Interviewer: The target is the mannitol-specific phosphotransferase enzyme IIA component, and the binder is an antibody Fv.

Target sequence: MSNVLEPAQIRVGGIASSVEEAIAEAAGILVAAGAVTPEYQGYMLEREKSVSTYMGNLLAIPHGTNEGKDTILDSALSFVRYDAPIDWAGNEVRFVVGIAGKDGGHLEILSKIAIIFSDDDEVQKLLDAPDAEALYALLAEVNEA

Starting design: VH: QVQLQESGPGLVAPSQSLSITCTVSGFSLKKSEVNWVRQPPGKGLEWLGMIRGGGTTNYNSALKSRLSISKDNSKSQVFLKMNSLHTDDTARYYCARELLKIFDYWGQGTTVTVSS VL: DIVLTQSPASLSASVGETVTITCRASGNIGQFLAWYQQKQGKSPQLLVYYVDNLADGVPSRFSGSGSGTQYSLKINSLQPDDFGSYYCQHSSDSTTFGGGTKLEIK

Predicted structure:
């Protein structure tokens, strides 16, 4: 069973300050994980320009257009927390979760992220986590089958 | 493995109350949202209301005075109650899990006929 | 409250044709628009979520698009299995459905 999230895919203190930079940061993590080809970043940018992936509760979920599905090699996500919020289409974002779902697997990954982010106490724990290991522990259920 | 199944009375007289149970499996009601939707014969889908993981509810404003949604987390059951039934309330009633503002799993639905 | 106006209400088309169904929202709904397919006598099934993402198992001849207040579902090269009813949906604190589009074989 391959996990969709490993500790190496989590970044505390992301360096981006704009939507485009944050998408590039998320895509770079997914490329480094071997989950997507470099072209996936362009499809993620295209999708965000079409309609924003802001989800509420400090969260954005950049992902590629359906036309970019062949650039997805394996299911994975990236998780980046930002110390300073990013202005994401007029909204504050502190968490950018890049999503790649092989063969239409996006929704299952999204459901587990959504359950965590629908709970304000869990979001506060994610904000307060001291390092990537603590974030990984809070997010570990995304790897459950 | 996510499943929802509605169980209701079938036939109910006008002016009486409707009670439908949605039994769920494969997910936790404590952390999930469940919605009720009905469909009169030959007509479209009408949202009735929802209950959140924490137990708060929201209802279709046109029907709010007649609706009550509750749940029992330990039994994995969600309950719909509708008072003061009319023949117009004849419909197929569905429960559905809401995931990130979309309904990803639906029950098979149960038909309720309101008739003397 | 958001109102979804879906058109056309009914549509006849032949196998192999391409059809487009539209959904107009009374206000900006962003990415929170989904499409459901319902075959005769069955429950609705998720078809498209967040405007343009295909649900698991949905063929690539389906596509969604739109932003702001105007959204569309396009079905290329209609197959016999595609006939049925289609509903757009928006969810926030409450949920609303479009009036539906019945797609029938010509």
């Amino acid at each position: 069973m391959s996990n969709v999230l490993e500790p190496a895919q989590i970044r505390v203190g992301g360096i981006a300050s704009s939507v485009e930079e944050a998408i590039a940061e998320a895509a770079g993590i997914l490329v480094a994980a071997g989950a997507v080809t470099p072209e996936y970043q362009g499809y993620m940018l295209e999708r965000e320009k079409s309609v924003s992936t802001y989800m509420g509760n400090l969260l954005a979920i950049p992902h590629g257009t359906n036309e970019g599905k062949d650039t997805i090699l394996d299911s994975a996500l990236s998780f980046v927390r930002y110390d300073a919020p990013i202005d994401w289409a007029g909204n504050e974002v502190r968490f950018v979760v890049g999503i790649a779902g092989k063969d239409g697997g996006h929704l299952e990954i999204l459901s587990k992220i959504a359950i965590i982010f629908s709970d304000d106490d869990e979001v506060q724990k994610l904000l307060d986590a001291p390092d990537a290991e603590a974030l990984y522990a809070l997010l570990a259920e995304v790897n459950e089958a | 493995q996510v499943q929802l199944q509605e169980s209701g009375p079938g036939l109910v007289a006008p002016s009486q109350s409707l009670s439908i149970t949605c039994t769920v499996s494969g997910f936790s009601l404590k952390k999930s949202e469940v919605n009720w939707v009905r469909q009169p014969p030959g007509k479209g889908l009408e949202w009735l209301g929802m209950i959140r993981g924490g137990g708060t509810t929201n209802y279709n404003s046109a029907l709010k005075s007649r609706l009550s949604i509750s749940k029992d987390n330990s039994k994995s059951q969600v309950f719909l109650k509708m008072n003061s039934l009319h023949t117009d309330d004849t419909a197929r009633y569905y429960c559905a899990r809401e995931l990130l503002k979309i309904f990803d799993y639906w029950g098979q639905g149960t038909t309720v006929t309101v008739s003397s | 409250d958001i109102v979804l106006t879906q058109s056309p209400a009914s549509l006849s088309a032949s196998v192999g044709e391409t059809v487009t169904i539209t959904c107009r929202a009374s206000g900006n709904i962003g990415q929170f628009l989904a499409w459901y397919q319902q075959k005769q006598g069955k429950s609705p099934q998720l078809l498209v979520y967040y405007v343009d993402n295909l649900a698991d198992g949905v063929p690539s001849r389906f596509s969604g698009s739109g932003s702001g207040t105007q959204y569309s579902l396009k079905i290329n090269s209609l197959q016999p299995d595609d006939f049925g009813s289609y509903y757009c949906q928006h969810s926030s604190d409450s949920t609303t459905f479009g009036g539906g589009t019945k797609l029938e074989i010509k």

How does it sit?

Designer: Every structure and binding change here is computed by a model, not measured. Numbering runs sequentially along each chain, with H: for heavy, L: for light and no prefix for the target. H:Leu99 and H:Leu100 lie against the helix carrying Leu110, Ser111 and Ala114, beside H:Lys31 on Ile115. The light chain covers Leu107, His63 and the loop from Val51 to Met55, while L:Asp52 forms a salt bridge with Arg47.

Interviewer: What does L:Phe32Tyr + L:Tyr49Trp do? The phenylalanine rests on Met55, and the framework tyrosine contacts Leu107 and hydrogen-bonds to its backbone.

Designer: Predicted binding is reduced. L:Tyr32 trades the Met55 contact for a bond to the Tyr54 backbone. L:Trp49 spreads over His106, Leu107 and Leu110 but loses its hydrogen bond. Either exchange could be costly.

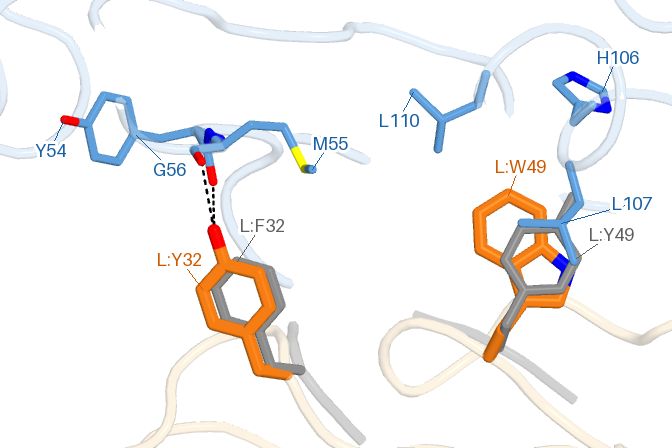
L:Tyr49Trp + L:Phe32Tyr near Tyr54, Met55, His106, Leu107 and Leu110, with old side chains gray, new ones orange and target residues blue. Dashes in these pictures mark polar contacts in a single prediction; a bond that most other predictions lack is treated as absent in the text.

Interviewer: And L:Gln31Met + L:Asn53Thr? The glutamine bonds to Arg47 and the Tyr54 backbone, the asparagine to His63.

Designer: The modelled interface deteriorates sharply. L:Met31 lies against Val51, Thr53 and Met55, and L:Thr53 only grazes His63 and Asn66. Nonpolar contact apparently cannot replace the lost hydrogen bonds.

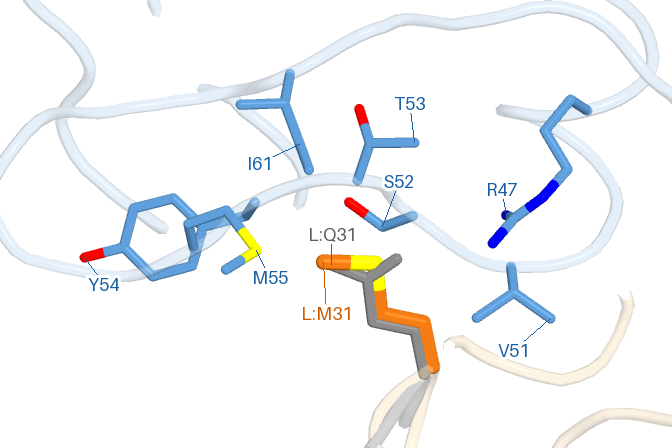
L:Gln31Met beside Arg47, Val51, Thr53, Tyr54 and Met55.

Interviewer: In H:Gly54Lys + H:Ile102Leu, the glycine has no stable contact and the isoleucine just brushes Leu107. What happens?

Designer: Predicted binding is essentially unchanged. The lysine finds no lasting partner and the leucine still only brushes Leu107. The starting design remains the running best.

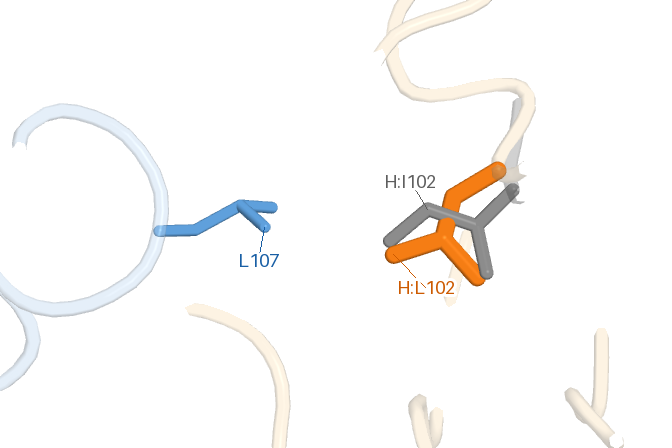
H:Ile102Leu next to Leu107.

Interviewer: What about H:Leu99Ile + L:Gly30Asn? That CDR-H3 leucine touches Ser111 and Ala114, and the glycine skims Val51.

Designer: This variant is inferior by the score. H:Ile99 keeps only Ser111, L:Asn30 adds nothing, and L:Gln31 loses its Arg47 bond. Isoleucine's earlier branch point may fit the helix less well.

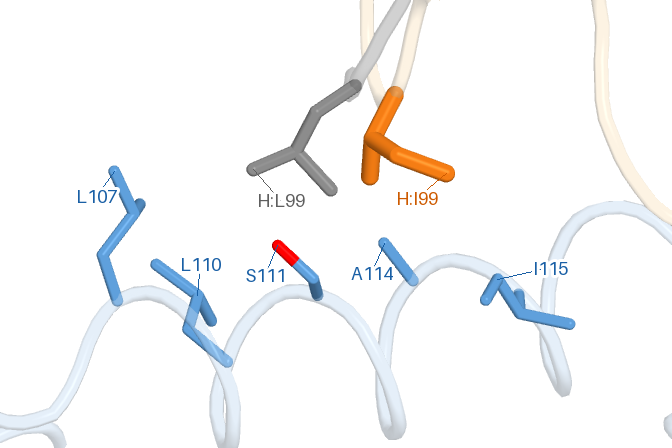
H:Leu99Ile facing Ser111, Ala114 and Ile115.

Interviewer: L:Gln31Tyr + L:Phe32Asn replaces the CDR-L1 residues holding Arg47, the Tyr54 backbone and Met55. How does it fare?

Designer: It is far less likely to bind, by the model. No reliable placement emerges, so any explanation is tentative, but swapping the polar and aromatic roles may mismatch this loop.

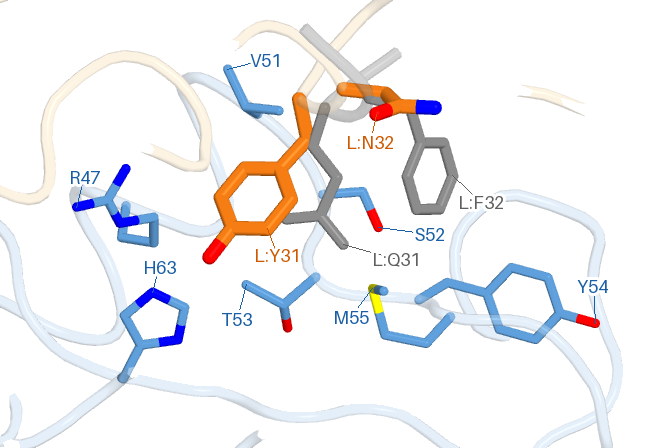
L:Gln31Tyr + L:Phe32Asn near Arg47, Val51, Tyr54 and Met55.

Interviewer: And H:Gly54Lys + H:Lys101Tyr, where neither original residue keeps a contact?

Designer: Predicted binding is improved, making this the running best. H:Lys54 edges toward Asp119 and Asp121, and H:Tyr101 toward Met55. Charge attraction and aromatic contact could each help, though both touches are faint and the lysine's earlier pairing brought no gain.

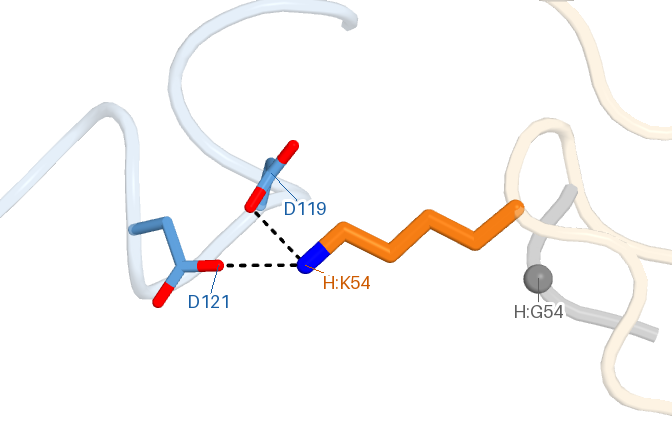
H:Gly54Lys near Asp119 and Asp121.

Interviewer: From there, what of H:Leu99Tyr + L:Asp52Arg? The leucine now meets Ser111 and Ile115, and the aspartate pairs with Arg47.

Designer: The pair is predicted to weaken binding greatly, and the model cannot settle on a pose. Arginine facing Arg47 would turn attraction into repulsion, and tyrosine may crowd the helix.

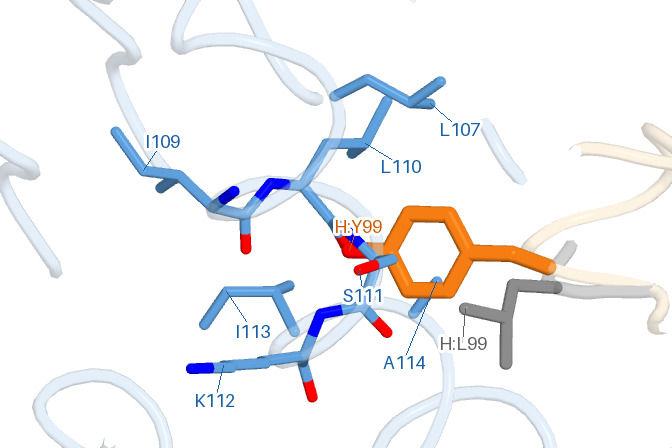
H:Leu99Tyr, laid onto the earlier design's pose, near Leu110, Ser111 and Ala114.

Interviewer: Take H:Tyr101Pro + L:Tyr50Phe. The first tyrosine skims Met55. The second sits against Met55, Ile61 and Leu110, with its backbone bonded to Arg47.

Designer: The variant is far inferior by the score, with no trustworthy pose. Proline could distort CDR-H3, or the hydroxyl of L:Tyr50 could matter. The pair cannot tell us which.

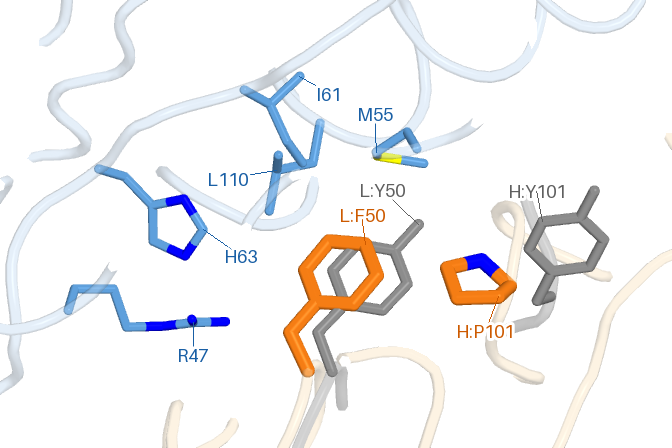
L:Tyr50Phe + H:Tyr101Pro near Arg47, Met55, Ile61 and Leu110.

Interviewer: How about H:Lys54Arg + L:Gln31His? The lysine hovers by the aspartates, and the glutamine bonds to Arg47 and the Thr53 and Tyr54 backbones.

Designer: Predicted binding is greatly reduced. H:Arg54 stays at the fringe, while L:His31 bonds to the Ser52 and Tyr54 backbones but misses Arg47. A rigid ring may suit this spot less than flexible glutamine, though the contacts hardly explain so large a drop.

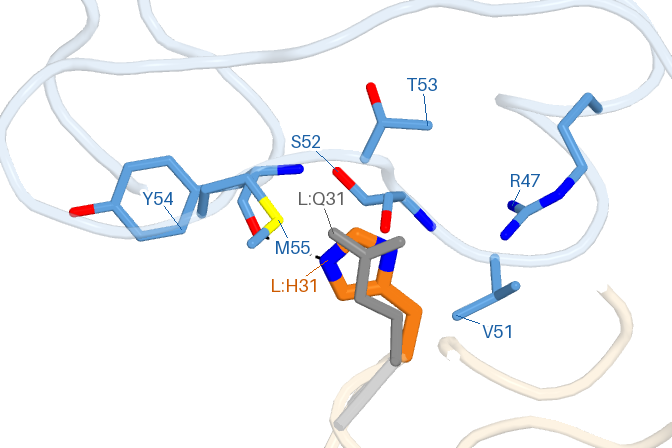
L:Gln31His beside Arg47, Val51, Ser52, Thr53 and Tyr54.

Interviewer: What does H:Leu99Phe + L:Gly30Ser do to the leucine on Ser111 and Ile115 and the glycine near Val51?

Designer: The modelled interface deteriorates badly. H:Phe99 leaves Ile115 for Leu107 and Leu110, keeping Ser111, and L:Ser30 scarcely reaches Val51. Leucine's shape may fit best, but losing glycine's backbone flexibility could also hurt.

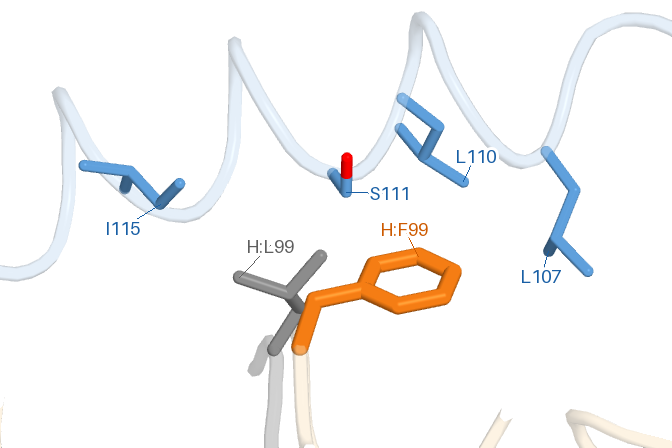
H:Leu99Phe among Leu107, Leu110, Ser111 and Ile115.

Interviewer: H:Lys54Gly + H:Thr56Ile changes the lysine near the aspartates and a CDR-H2 threonine with no steady partner. The result?

Designer: It is less likely to bind, by the model. Neither new residue engages the target. That fits a useful attraction from the lysine, although the isoleucine may share the blame.

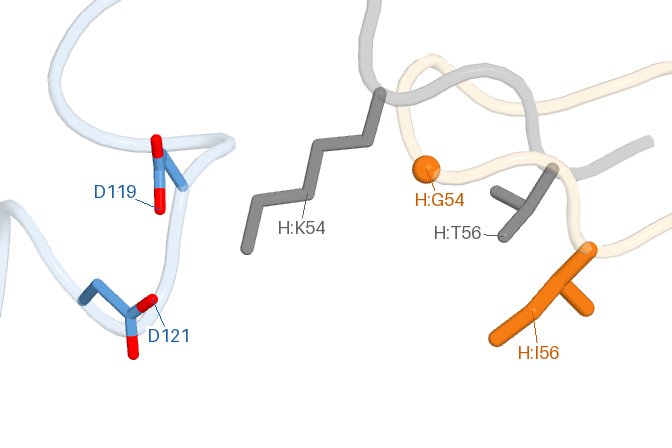
H:Lys54Gly + H:Thr56Ile, shown with Asp119 and Asp121.

Interviewer: And H:Gly53Asn + L:Asn53Asp? The glycine holds nothing, while the asparagine bonds to His63.

Designer: The modelled interface improves, and this becomes the running best. L:Asp53 keeps the His63 bond and adds a salt bridge to Arg47, while H:Asn53 approaches Ser118 and Asp119. Nearby, L:Asp52 gains a bond to Ser50, though L:Gln31 lets go of Arg47 and Thr53. A second carboxylate at Arg47 plausibly helps, but neither mutation appears alone.

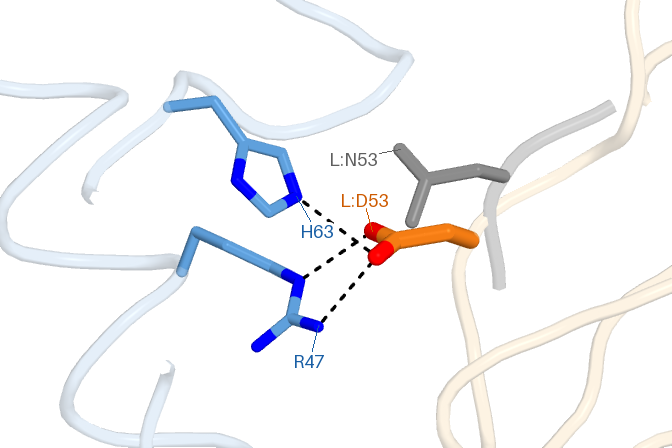
L:Asn53Asp with Arg47 and His63.

Interviewer: On that background, what about H:Ser28Ile + H:Ile102Leu? The serine has no stable contact, and the isoleucine grazes Leu107.

Designer: They are predicted to strengthen binding, and both carry forward. H:Leu102 now nestles against Leu107, while H:Ile28 stays unengaged. Closer nonpolar packing may help, but this leucine was earlier part of a neutral pair, so the background or H:Ile28 may matter.

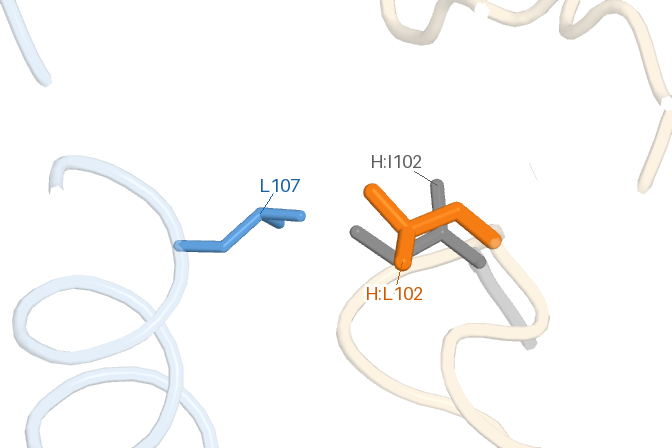
H:Ile102Leu alongside Leu107.

Interviewer: What of H:Lys31Arg + L:Tyr50Glu? The lysine touches Ile115 and pairs with Glu141, and the tyrosine covers Met55 and Leu110.

Designer: Predicted binding is heavily reduced. H:Arg31 keeps the lysine's contacts. L:Glu50 gains a salt bridge to Arg47 but loses Leu110. L:Phe32 also leaves Met55, H:Leu102 leaves Leu107, and H:Lys54 loses a salt bridge to Asp119. A charge on this nonpolar patch probably costs more than it earns.

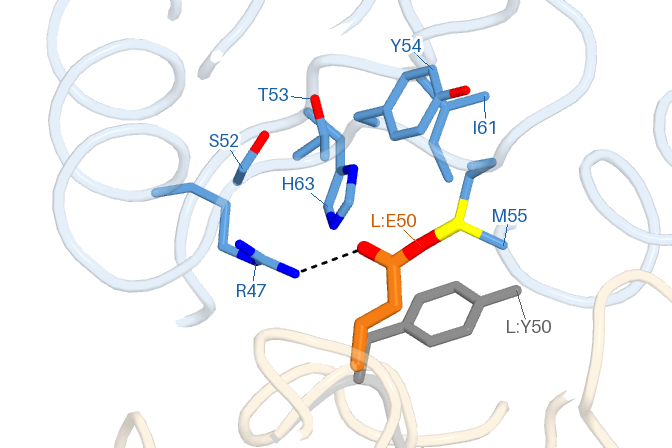
L:Tyr50Glu near Arg47, Met55, Ile61 and His63.

Interviewer: Which design is best overall?

Designer: The one carrying H:Ser28Ile + H:Gly53Asn + H:Gly54Lys + H:Lys101Tyr + H:Ile102Leu + L:Asn53Asp. It is far superior to the start by the score, and its predicted interface is confident.

Its sequence: VH: QVQLQESGPGLVAPSQSLSITCTVSGFILKKSEVNWVRQPPGKGLEWLGMIRNKGTTNYNSALKSRLSISKDNSKSQVFLKMNSLHTDDTARYYCARELLYLFDYWGQGTTVTVSS VL: DIVLTQSPASLSASVGETVTITCRASGNIGQFLAWYQQKQGKSPQLLVYYVDDLADGVPSRFSGSGSGTQYSLKINSLQPDDFGSYYCQHSSDSTTFGGGTKLEIK

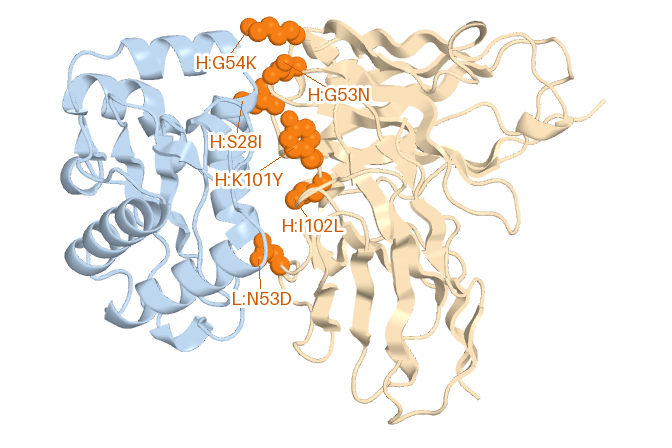
The whole final complex, with the target pale blue, the binder pale orange and side chains that differ from the start as orange spheres.

Interviewer: What does this target want from a binder?

Designer: The predictions favor a nonpolar center with matched charges around it. Leucines at H:99, H:100 and H:102, with the rings of L:Phe32, L:Tyr49 and L:Tyr50, cover Met55 and the helix from Leu107 to Ala114. L:Asp52 and L:Asp53 pair with Arg47, and the latter also holds His63. H:Lys54 meets Asp119 and Asp121, and H:Lys31 meets Glu141. Amides supply hydrogen bonds, from L:Gln31 to the Tyr54 backbone and from H:Asn53 to Ser118.

The predictions disfavor replacing L:Gln31 or L:Tyr50, putting a ring or isoleucine at H:99, and facing Arg47 with a positive charge at L:52. Because the mutations come in pairs, each single-position lesson remains an inference.